Researcher: The target is the HTH-type transcriptional regulator CymR, from Bacillota.

Target sequence: MQWNQATDYAFRVVLYLAGLPPGEVASGVIIADRQHIPHRFLQKIMRLLSAAGVVKSFRGVAGGFALAKAPAAISLYDVIVAMEGPLAIHRCLADRKACNRDCEQECPVHQALAGIQDRLAADLASVTFAALAAKANKSSRR

Starting minibinder sequence: QELTEEEKAILKELRAELKAIFLEYIESEDKSDEAMEAFYKKLVAKYKEVEAKYSDKIVKAFQRAMQNYYMEFIDAMENGLEDKEEMKKLLQ

Predicted complex (target, then binder):
């Protein structure tokens, strides 16, 4: 299972913003340049992250982007849902009608995959951008 | 930190150069992904030119101006504004 490419870039955006000094904002165009994000993705990423309440845009003297919440309140799951919608590791978990086998009874494969999906979602939700930003600072030390 | 009159004059000229980059894209018939990427590359190149030439105070003021025009432009496109003359008004 892979996220779409825009989601990968969205992780970079959120991680970059999590590393900003308190009260600072950053230009989206410059974030894209520094994080090696193709600029054609920039508008979509910022729109989806803003709509999900992960980032906030500022105008005027404070012009730029910042996180809308503390990094400790933002998880990998939050960014994935913002970019992809609800997590679904299999077609029938996304839409019960997508199963071409008649699922009139409780499907044991569906139940097993639903359990795995729930654990995956919980694991993703446990990884905060505060923790990721702390690791990034260690990695940039030489 | 407040800008001096000389710094204000510099920023006025830099804002005009920014407007020219946005106007070029607004007037262009080519709205492909490649044209959009070229537009953004011009913004980045201008930012780097300003960063190399001017103080941090001017660079930050320029970056804020660039972001504000970018957001006005993006908001207009997302709200379906297609009239070139109306789009140009956003740069005033």
């Amino acid at each position: 299972m892979q996220w779409n490419q825009a989601t990968d870039y969205a992780f970079r955006v959120v991680l970059y913003l999590a590393g900003l000094p308190p009260g600072e904002v950053a230009s989206g165009v410059i974030i894209a340049d520094r994080q090696h994000i193709p600029h054609r993705f920039l508008q979509k990423i910022m729109r989806l992250l803003s709509a999900a309440g992960v980032v906030k845009s500022f105008r005027g003297v404070a012009g730029g982007f910042a996180l809308a919440k503390a990094p400790a309140a933002i998880s990998l799951y939050d960014v994935i849902v913002a970019m992809e919608g609800p997590l679904a590791i299999h077609r029938c978990l996304a839409d019960r009608k997508a199963c071409n086998r008649d699922c009139e009874q409780e499907c044991p494969v569906h139940q097993a995959l639903a359990g795995i999906q729930d654990r995956l979602a919980a694991d993703l939700a446990s990884v905060t951008f505060a923790a990721l930003a702390a690791k990034a600072n260690k990695s940039s030390r030489r | 930190q407040e800008l001096t009159e000389e710094e204000k004059a510099i920023l006025k000229e830099l804002r005009a150069e920014l407007k020219a980059i946005f106007l070029e894209y607004i007037e262009s018939e080519d709205k492909s992904d490649e044209a959009m990427e070229a537009f953004y590359k011009k913004l980045v190149a201008k930012y780097k030119e300003v960063e190399a030439k001017y103080s941090d105070k001017i660079v930050k003021a320029f970056q804020r101006a660039m972001q504000n025009y970018y957001m006005e432009f993006i908001d207009a496109m997302e709200n379906g504004l297609e009239d070139k003359e109306e789009m140009k008004k956003l740069l005033q």

Modeller: All the structures and outcomes discussed here are computed predictions, not experimental measurements.

Researcher: What does Y47K/E78P do to the starting binder?

Modeller: It ranks far worse. Binder Y47, in helix 2, originally rests against target I30, and binder E78, in helix 3, hydrogen-bonds to target Q43. The mutant has no reliable predicted placement. Lysine may put a charge against a nonpolar surface, and proline may distort the helix, but their effects cannot be separated.

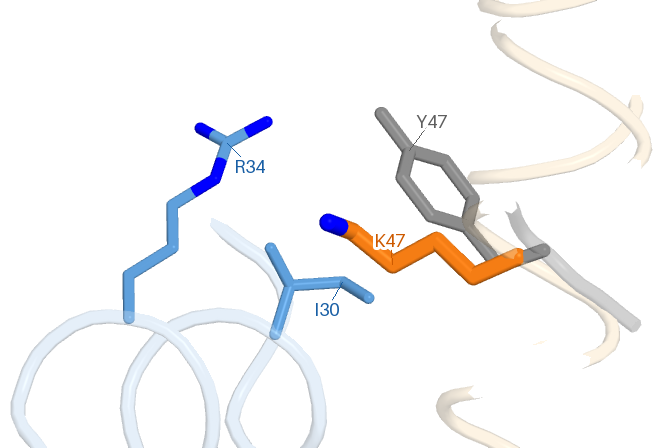
Y47K near target I30 and R34, overlaid on the earlier pose, with the old side chain gray, the new one orange and target residues blue. Each close-up shows one of several predicted models, with close polar atoms joined by dashes; the text goes by what most predictions agree on, which may be fewer bonds.

Researcher: What about Y70L?

Modeller: The predicted effect is negative. The binder's tyrosine lies against target V29, and with leucine the binding arrangement becomes uncertain. Simply keeping this position hydrophobic appears insufficient, and the starting design remains the current lead.

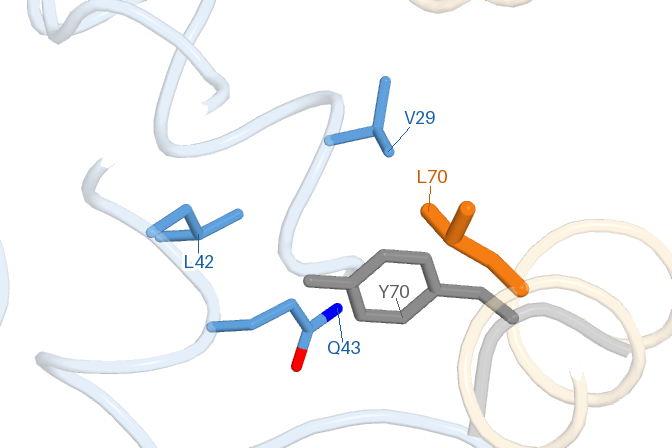
Y70L with target V29, L42 and Q43.

Researcher: How does E51D/E78Y fare?

Modeller: Far worse than the current lead. Binder E51 forms a salt bridge with target R34, which the shorter aspartate might struggle to reach. Tyrosine meanwhile replaces the glutamate bonded to target Q43 with a bulky ring. Either could matter, but there is no dependable model of the new contacts.

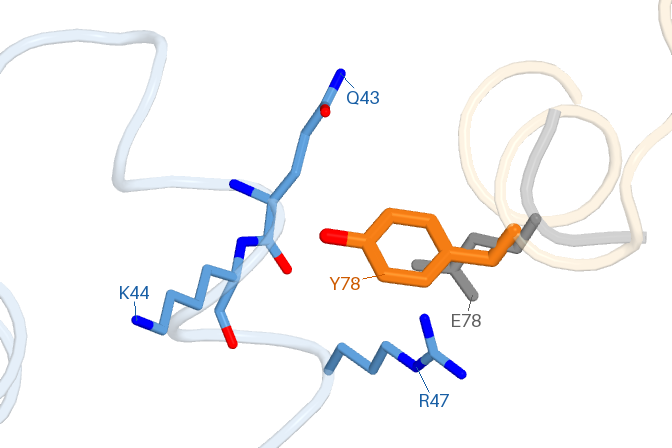
E78Y beside target Q43, K44 and R47.

Researcher: And Y70K?

Modeller: Its predicted effect is strongly negative, and the binder cannot be placed with confidence. An aromatic ring beside target V29 gives way to a flexible, charged chain. Positive charge near that nonpolar side chain could explain why the setback exceeds leucine's.

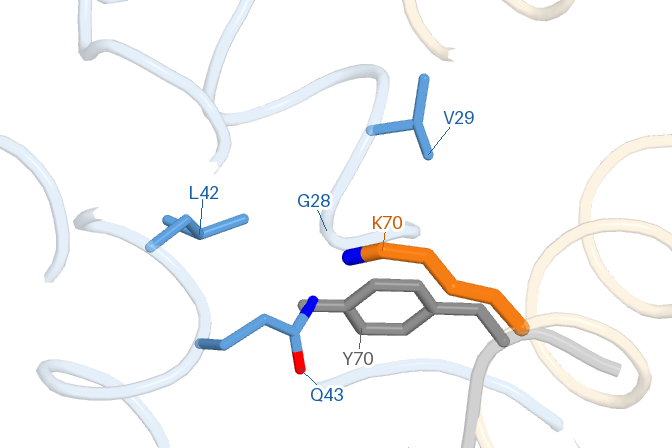
Y70K with target G28, V29, L42 and Q43.

Researcher: What happens with M71D?

Modeller: This mutant ranks worse. Binder M71 nestles against target R59 and F65. Aspartate could in principle pair with arginine, but no convincing complex emerges. The site probably prefers methionine's long, nonpolar chain, which can fit along the phenylalanine ring and the arginine's carbon stem.

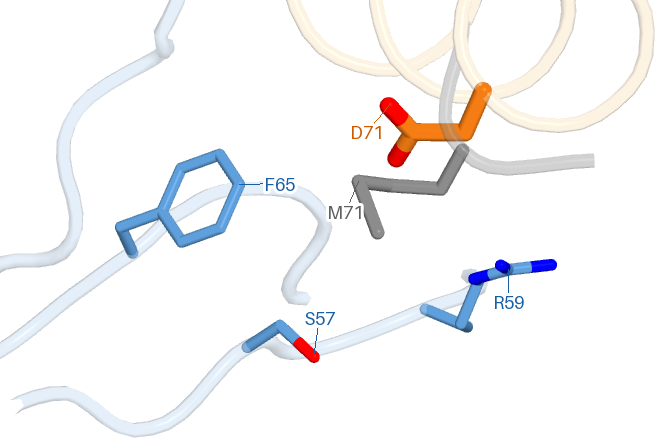
M71D near target S57, R59 and F65.

Researcher: How does K48T compare?

Modeller: It ranks about the same and is not kept. Binder K48 makes a salt bridge to target D33, whereas threonine has no consistent contact with the target. That bridge seems to contribute little, as is common for charge pairs exposed to water.

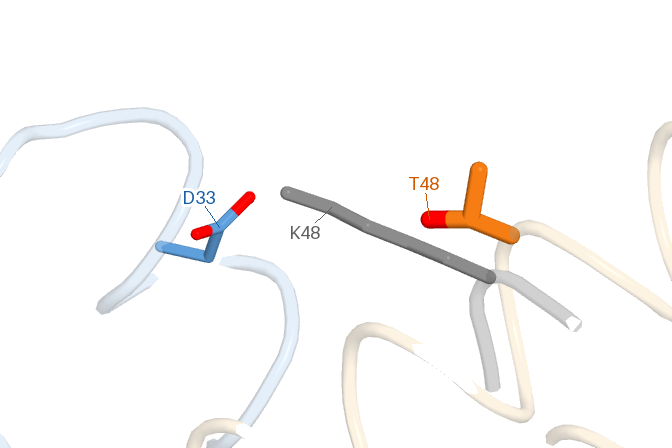
K48T opposite target D33.

Researcher: What does M71K do?

Modeller: The predicted effect is strongly negative. The complex is too uncertain to show new contacts, but lysine would bring positive charge toward target R59 and the nonpolar F65. With both charges unfavorable, binder position 71 seems to need an uncharged, hydrophobic side chain.

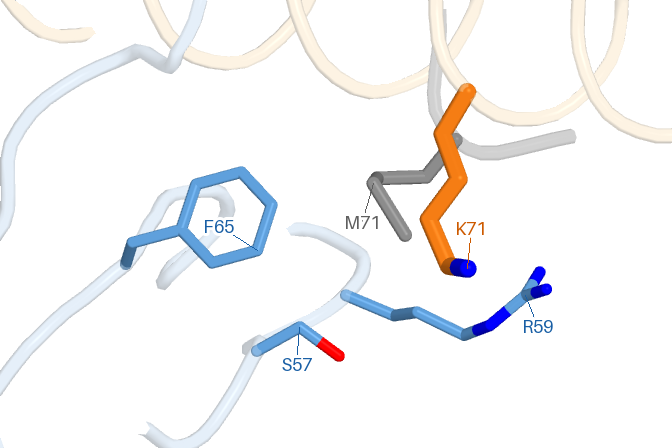
M71K near target S57, R59 and F65.

Researcher: And Y40L/Y47F?

Modeller: The pair ranks worse, leaving the starting design in front. Binder Y40 covers target V29 and H39, while binder Y47 meets target I30. Leucine removes an aromatic ring and phenylalanine drops a hydroxyl. With both changed and no trustworthy pose, neither loss can be singled out.

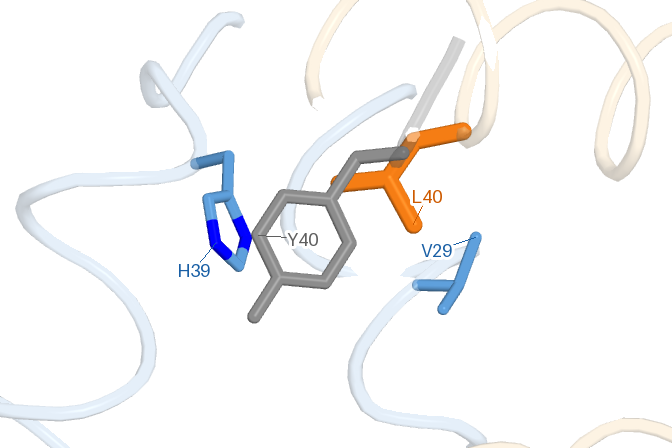
Y40L alongside target V29 and H39.

Researcher: What about Q63E/Q67H?

Modeller: The predicted effect is positive, and this becomes the current lead. Binder E63 keeps glutamine's contact with target S27 and I30, adding hydrogen bonds to the serine's side chain and backbone. Binder H67 still sits against target S27, G63, G64 and F65, but its hydrogen bonds move from S27 and the G28 backbone to S57 and the backbones of F58 and G64. A compact ring that donates and accepts hydrogen bonds plausibly suits the exposed backbone around this glycine-rich loop, although the gain belongs to the pair.

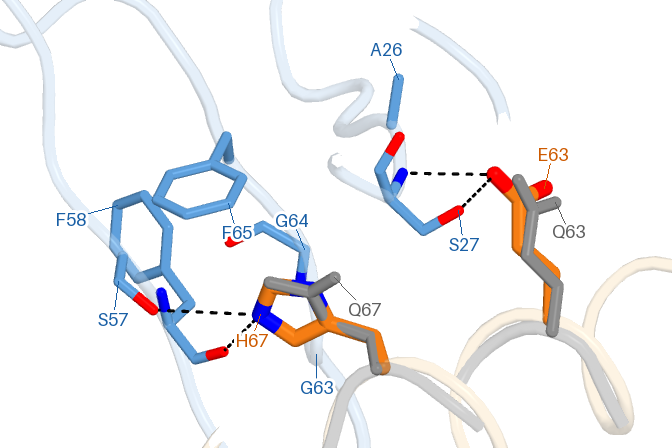
Q63E/Q67H among target S27, S57, F58, G63, G64 and F65.

Researcher: On that background, how does E37W/I74V do?

Modeller: It ranks worse. Tryptophan still touches target H39 but loses binder E37's hydrogen bonds to that residue's backbone and side chain. Valine, like isoleucine, contacts target Q43. Elsewhere, binder Y40 gains interactions with target V29, A32 and D33, while binder H67 loses its bond to target S57. The lost hydrogen bonds may outweigh the gains, though the smaller valine could also contribute.

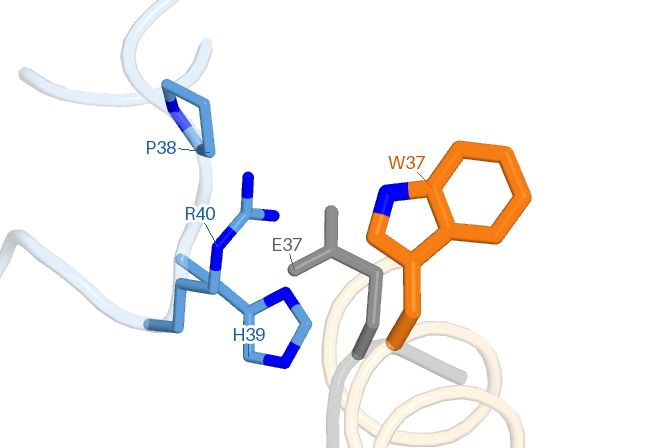
E37W beside target P38, H39 and R40.

Researcher: What comes of E72M/I74F?

Modeller: The ranking hardly moves, so the current lead stands. Binder E72's salt bridge to target R59 becomes a glancing methionine contact. Phenylalanine takes over isoleucine's place against target Q43, and binder R64 picks up target A62. Either both changes are tolerated or their effects cancel.

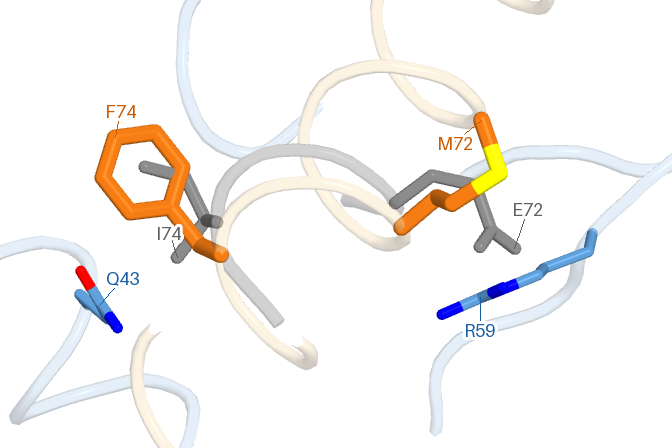
E72M/I74F with target Q43 and R59.

Researcher: And V44Y/E78N?

Modeller: Here the predicted effect is negative. Binder V44 touches target D33, and tyrosine extends that contact to V29 and I30. Binder N78 hydrogen-bonds to target Q43, where glutamate only grazes Q43 and R47. The salt bridge from binder K48 to target D33 disappears, but K48T suggests it is dispensable, so the contacts do not readily explain the decline.

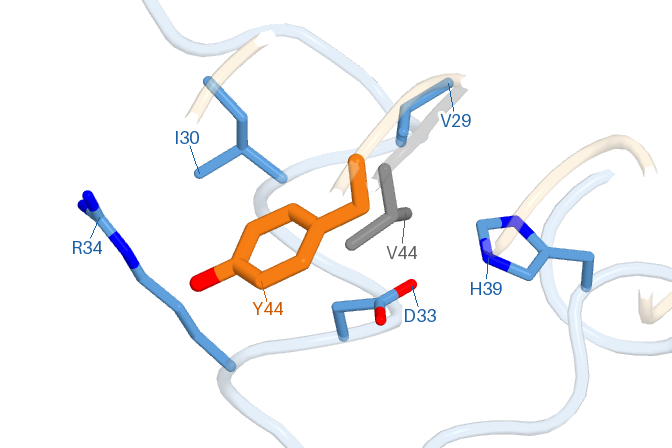
V44Y among target V29, I30, D33, R34 and H39.

Researcher: How does E63L/R64K rank?

Modeller: About level with the current lead, so neither change is carried forward. Binder L63 retains target I30 but gives up the hydrogen bonds to S27. Binder K64 preserves arginine's bond to the target V61 backbone and also leans against that residue. The binder's own D33 gains contact with target R40, while binder H67 and N68 lose contact with target S27 and R59, respectively. These exchanges may roughly balance.

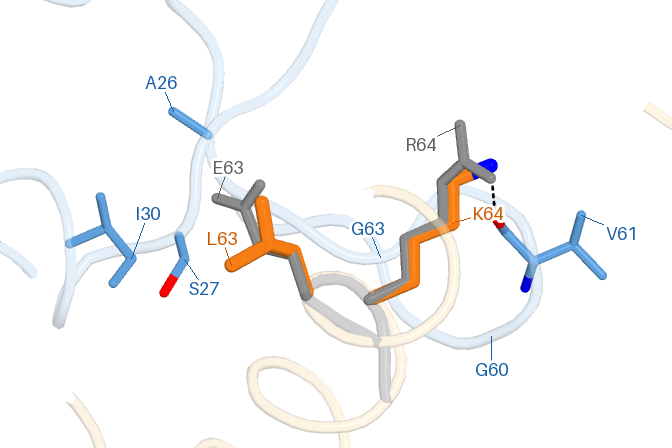
E63L/R64K near target S27, I30, G60, V61 and G63.

Researcher: What about R64H alone?

Modeller: It ranks better and joins Q63E/Q67H in the current lead. The binder's arginine hydrogen-bonds to the backbone of target V61. Histidine instead lies along target V61, A62 and G63 and bonds to the G63 backbone. This gain comes from a single change, probably because a short, flat side chain fits the loop more closely than a long, flexible one.

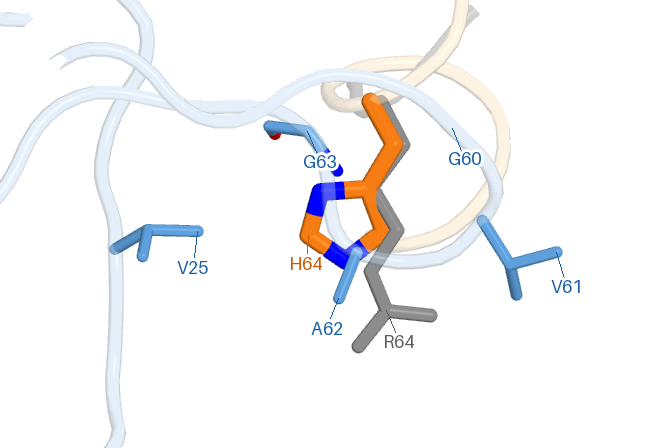
R64H beside target G60, V61, A62 and G63.

Researcher: What is the effect of V44R?

Modeller: Strongly negative in the predictions. Arginine keeps valine's contact with target D33 and adds a salt bridge to it. However, binder E37 and Y47 lose hydrogen bonds to target H39 and R34, respectively, and binder Y70 loses contact with target L42. Accommodating the long side chain may disturb the surrounding interface.

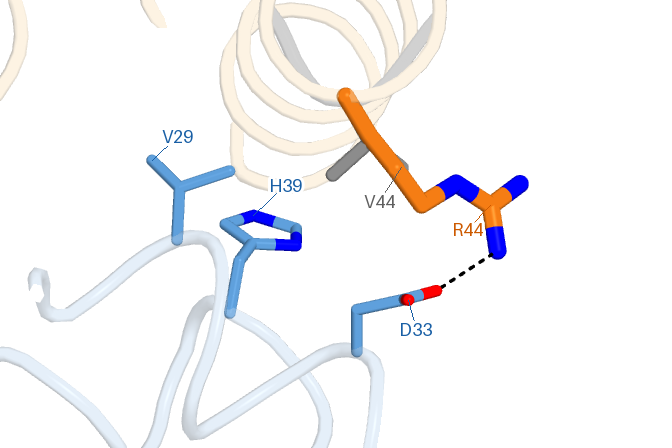
V44R with target V29, D33 and H39.

Researcher: And E63L by itself?

Modeller: The predicted effect is neutral, and glutamate stays. Leucine only skims target S27 and I30, without the hydrogen bonds, and binder H67 also loses touch with S27. Binder D33, M36 and E37 gain contacts with target R40, which may compensate. Glutamate's bonds thus look optional, hinting that H67 matters more in the earlier Q63E/Q67H gain.

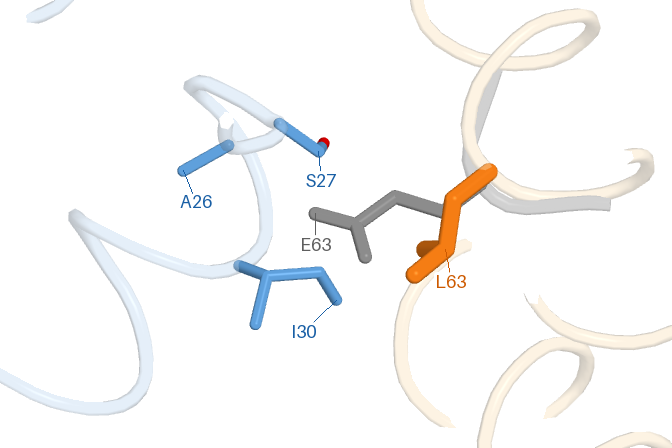
E63L near target A26, S27 and I30.

Researcher: How does K48Y/Y70N fare?

Modeller: This mutant ranks better and becomes the current lead. Binder Y48 replaces lysine's salt bridge to target D33 with a hydrogen bond. Binder Y70, which by this stage rests against target L42, becomes an asparagine that just brushes target V29. Binder D33 and M36 gain contact with target R40, and binder E78 forms a salt bridge with target R47, although binder E37 loses a hydrogen bond to target H39.

The benefit may come from a subtle resettling of the binder, and neither change can take sole credit. Despite the earlier leucine and lysine results, position 70 does not require tyrosine in this background.

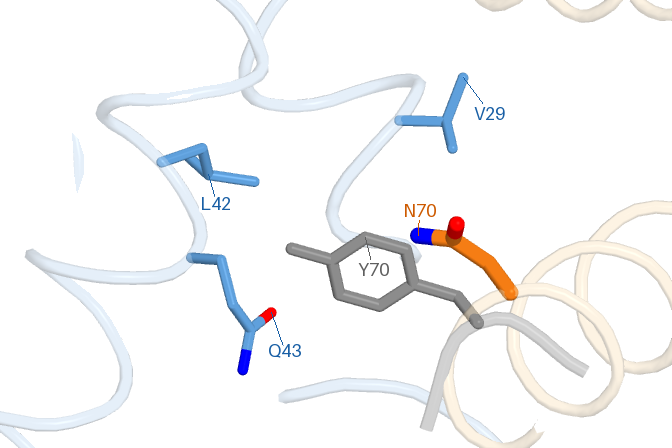
Y70N with target V29, L42 and Q43.

Researcher: What happens with E63I/H67E?

Modeller: The predicted effect is negative. Binder I63 touches target S27 and I30, but its side chain cannot hydrogen-bond. Binder E67 bonds to target S27 and the G28 and V29 backbones, abandoning histidine's contacts with S57, F58, G64 and F65. Binder M71 gains target G64, but binder L43 loses target V29, and the salt bridges from binder E51 and K60 to target R34 and E24 disappear. Since leucine is tolerated at 63, losing histidine is the likelier cause, though it is not isolated.

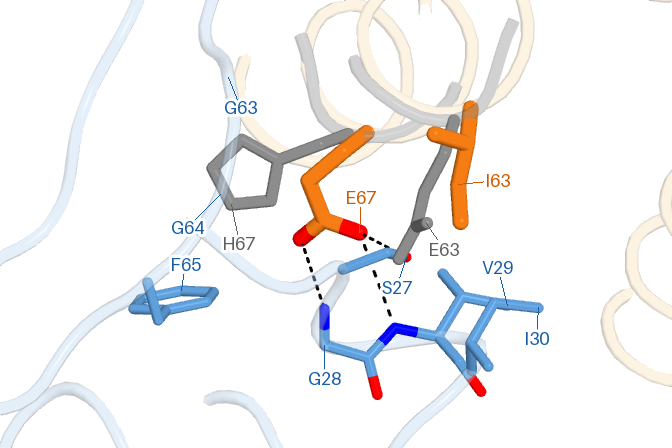
E63I/H67E among target S27, G28, V29, I30, G63, G64 and F65.

Researcher: And V44K?

Modeller: It ranks worse. Lysine adds a salt bridge to valine's contact with target D33, and binder Y48 also settles against that aspartate, while the binder's own D33 loses its close fit with target R40. Together with the arginine and tyrosine mutants, this suggests that position 44 suits a small side chain, even when a larger one offers extra interactions.

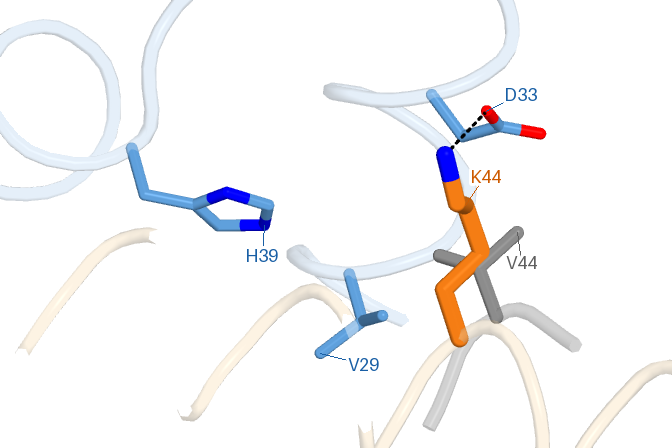
V44K with target V29, D33 and H39.

Researcher: Which design is best overall?

Modeller: The one carrying K48Y/Q63E/R64H/Q67H/Y70N. It ranks far better than the start, and its interface is predicted with confidence.

Final sequence: QELTEEEKAILKELRAELKAIFLEYIESEDKSDEAMEAFYKKLVAKYYEVEAKYSDKIVKAFEHAMHNYNMEFIDAMENGLEDKEEMKKLLQ

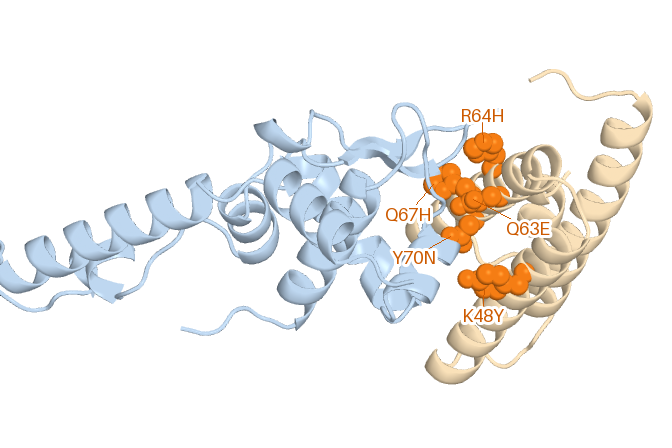
The whole final complex, with the target pale blue, the binder pale orange and side chains that differ from the start as orange spheres.

Researcher: What does this target want from a binder?

Modeller: The predictions favor a close fit between binder helix 3 and the target stretch from S57 to F65. Histidines at binder positions 64 and 67 combine surface contact with backbone hydrogen bonds, and hydrophobic M71 lies against target R59 and F65. On helix 2, they favor keeping Y40 and Y47 against target V29, H39 and I30, with a compact valine at 44. Glutamates at binder positions 37, 51 and 78 engage target H39, R34 and R47, respectively, though the evidence for those glutamates and the two tyrosines comes only from paired changes.

Binder positions 48 and 63 are more forgiving, as 72 and 74 may be. Asparagine at 70 is favored in combination with Y48, whereas leucine and lysine there set the starting design back. The changes to avoid are charge at 71, long or bulky side chains at 44, and probably glutamate at 67 or proline within helix 3. An added salt bridge alone does not ensure stronger predicted binding, because the surrounding fit has to survive it.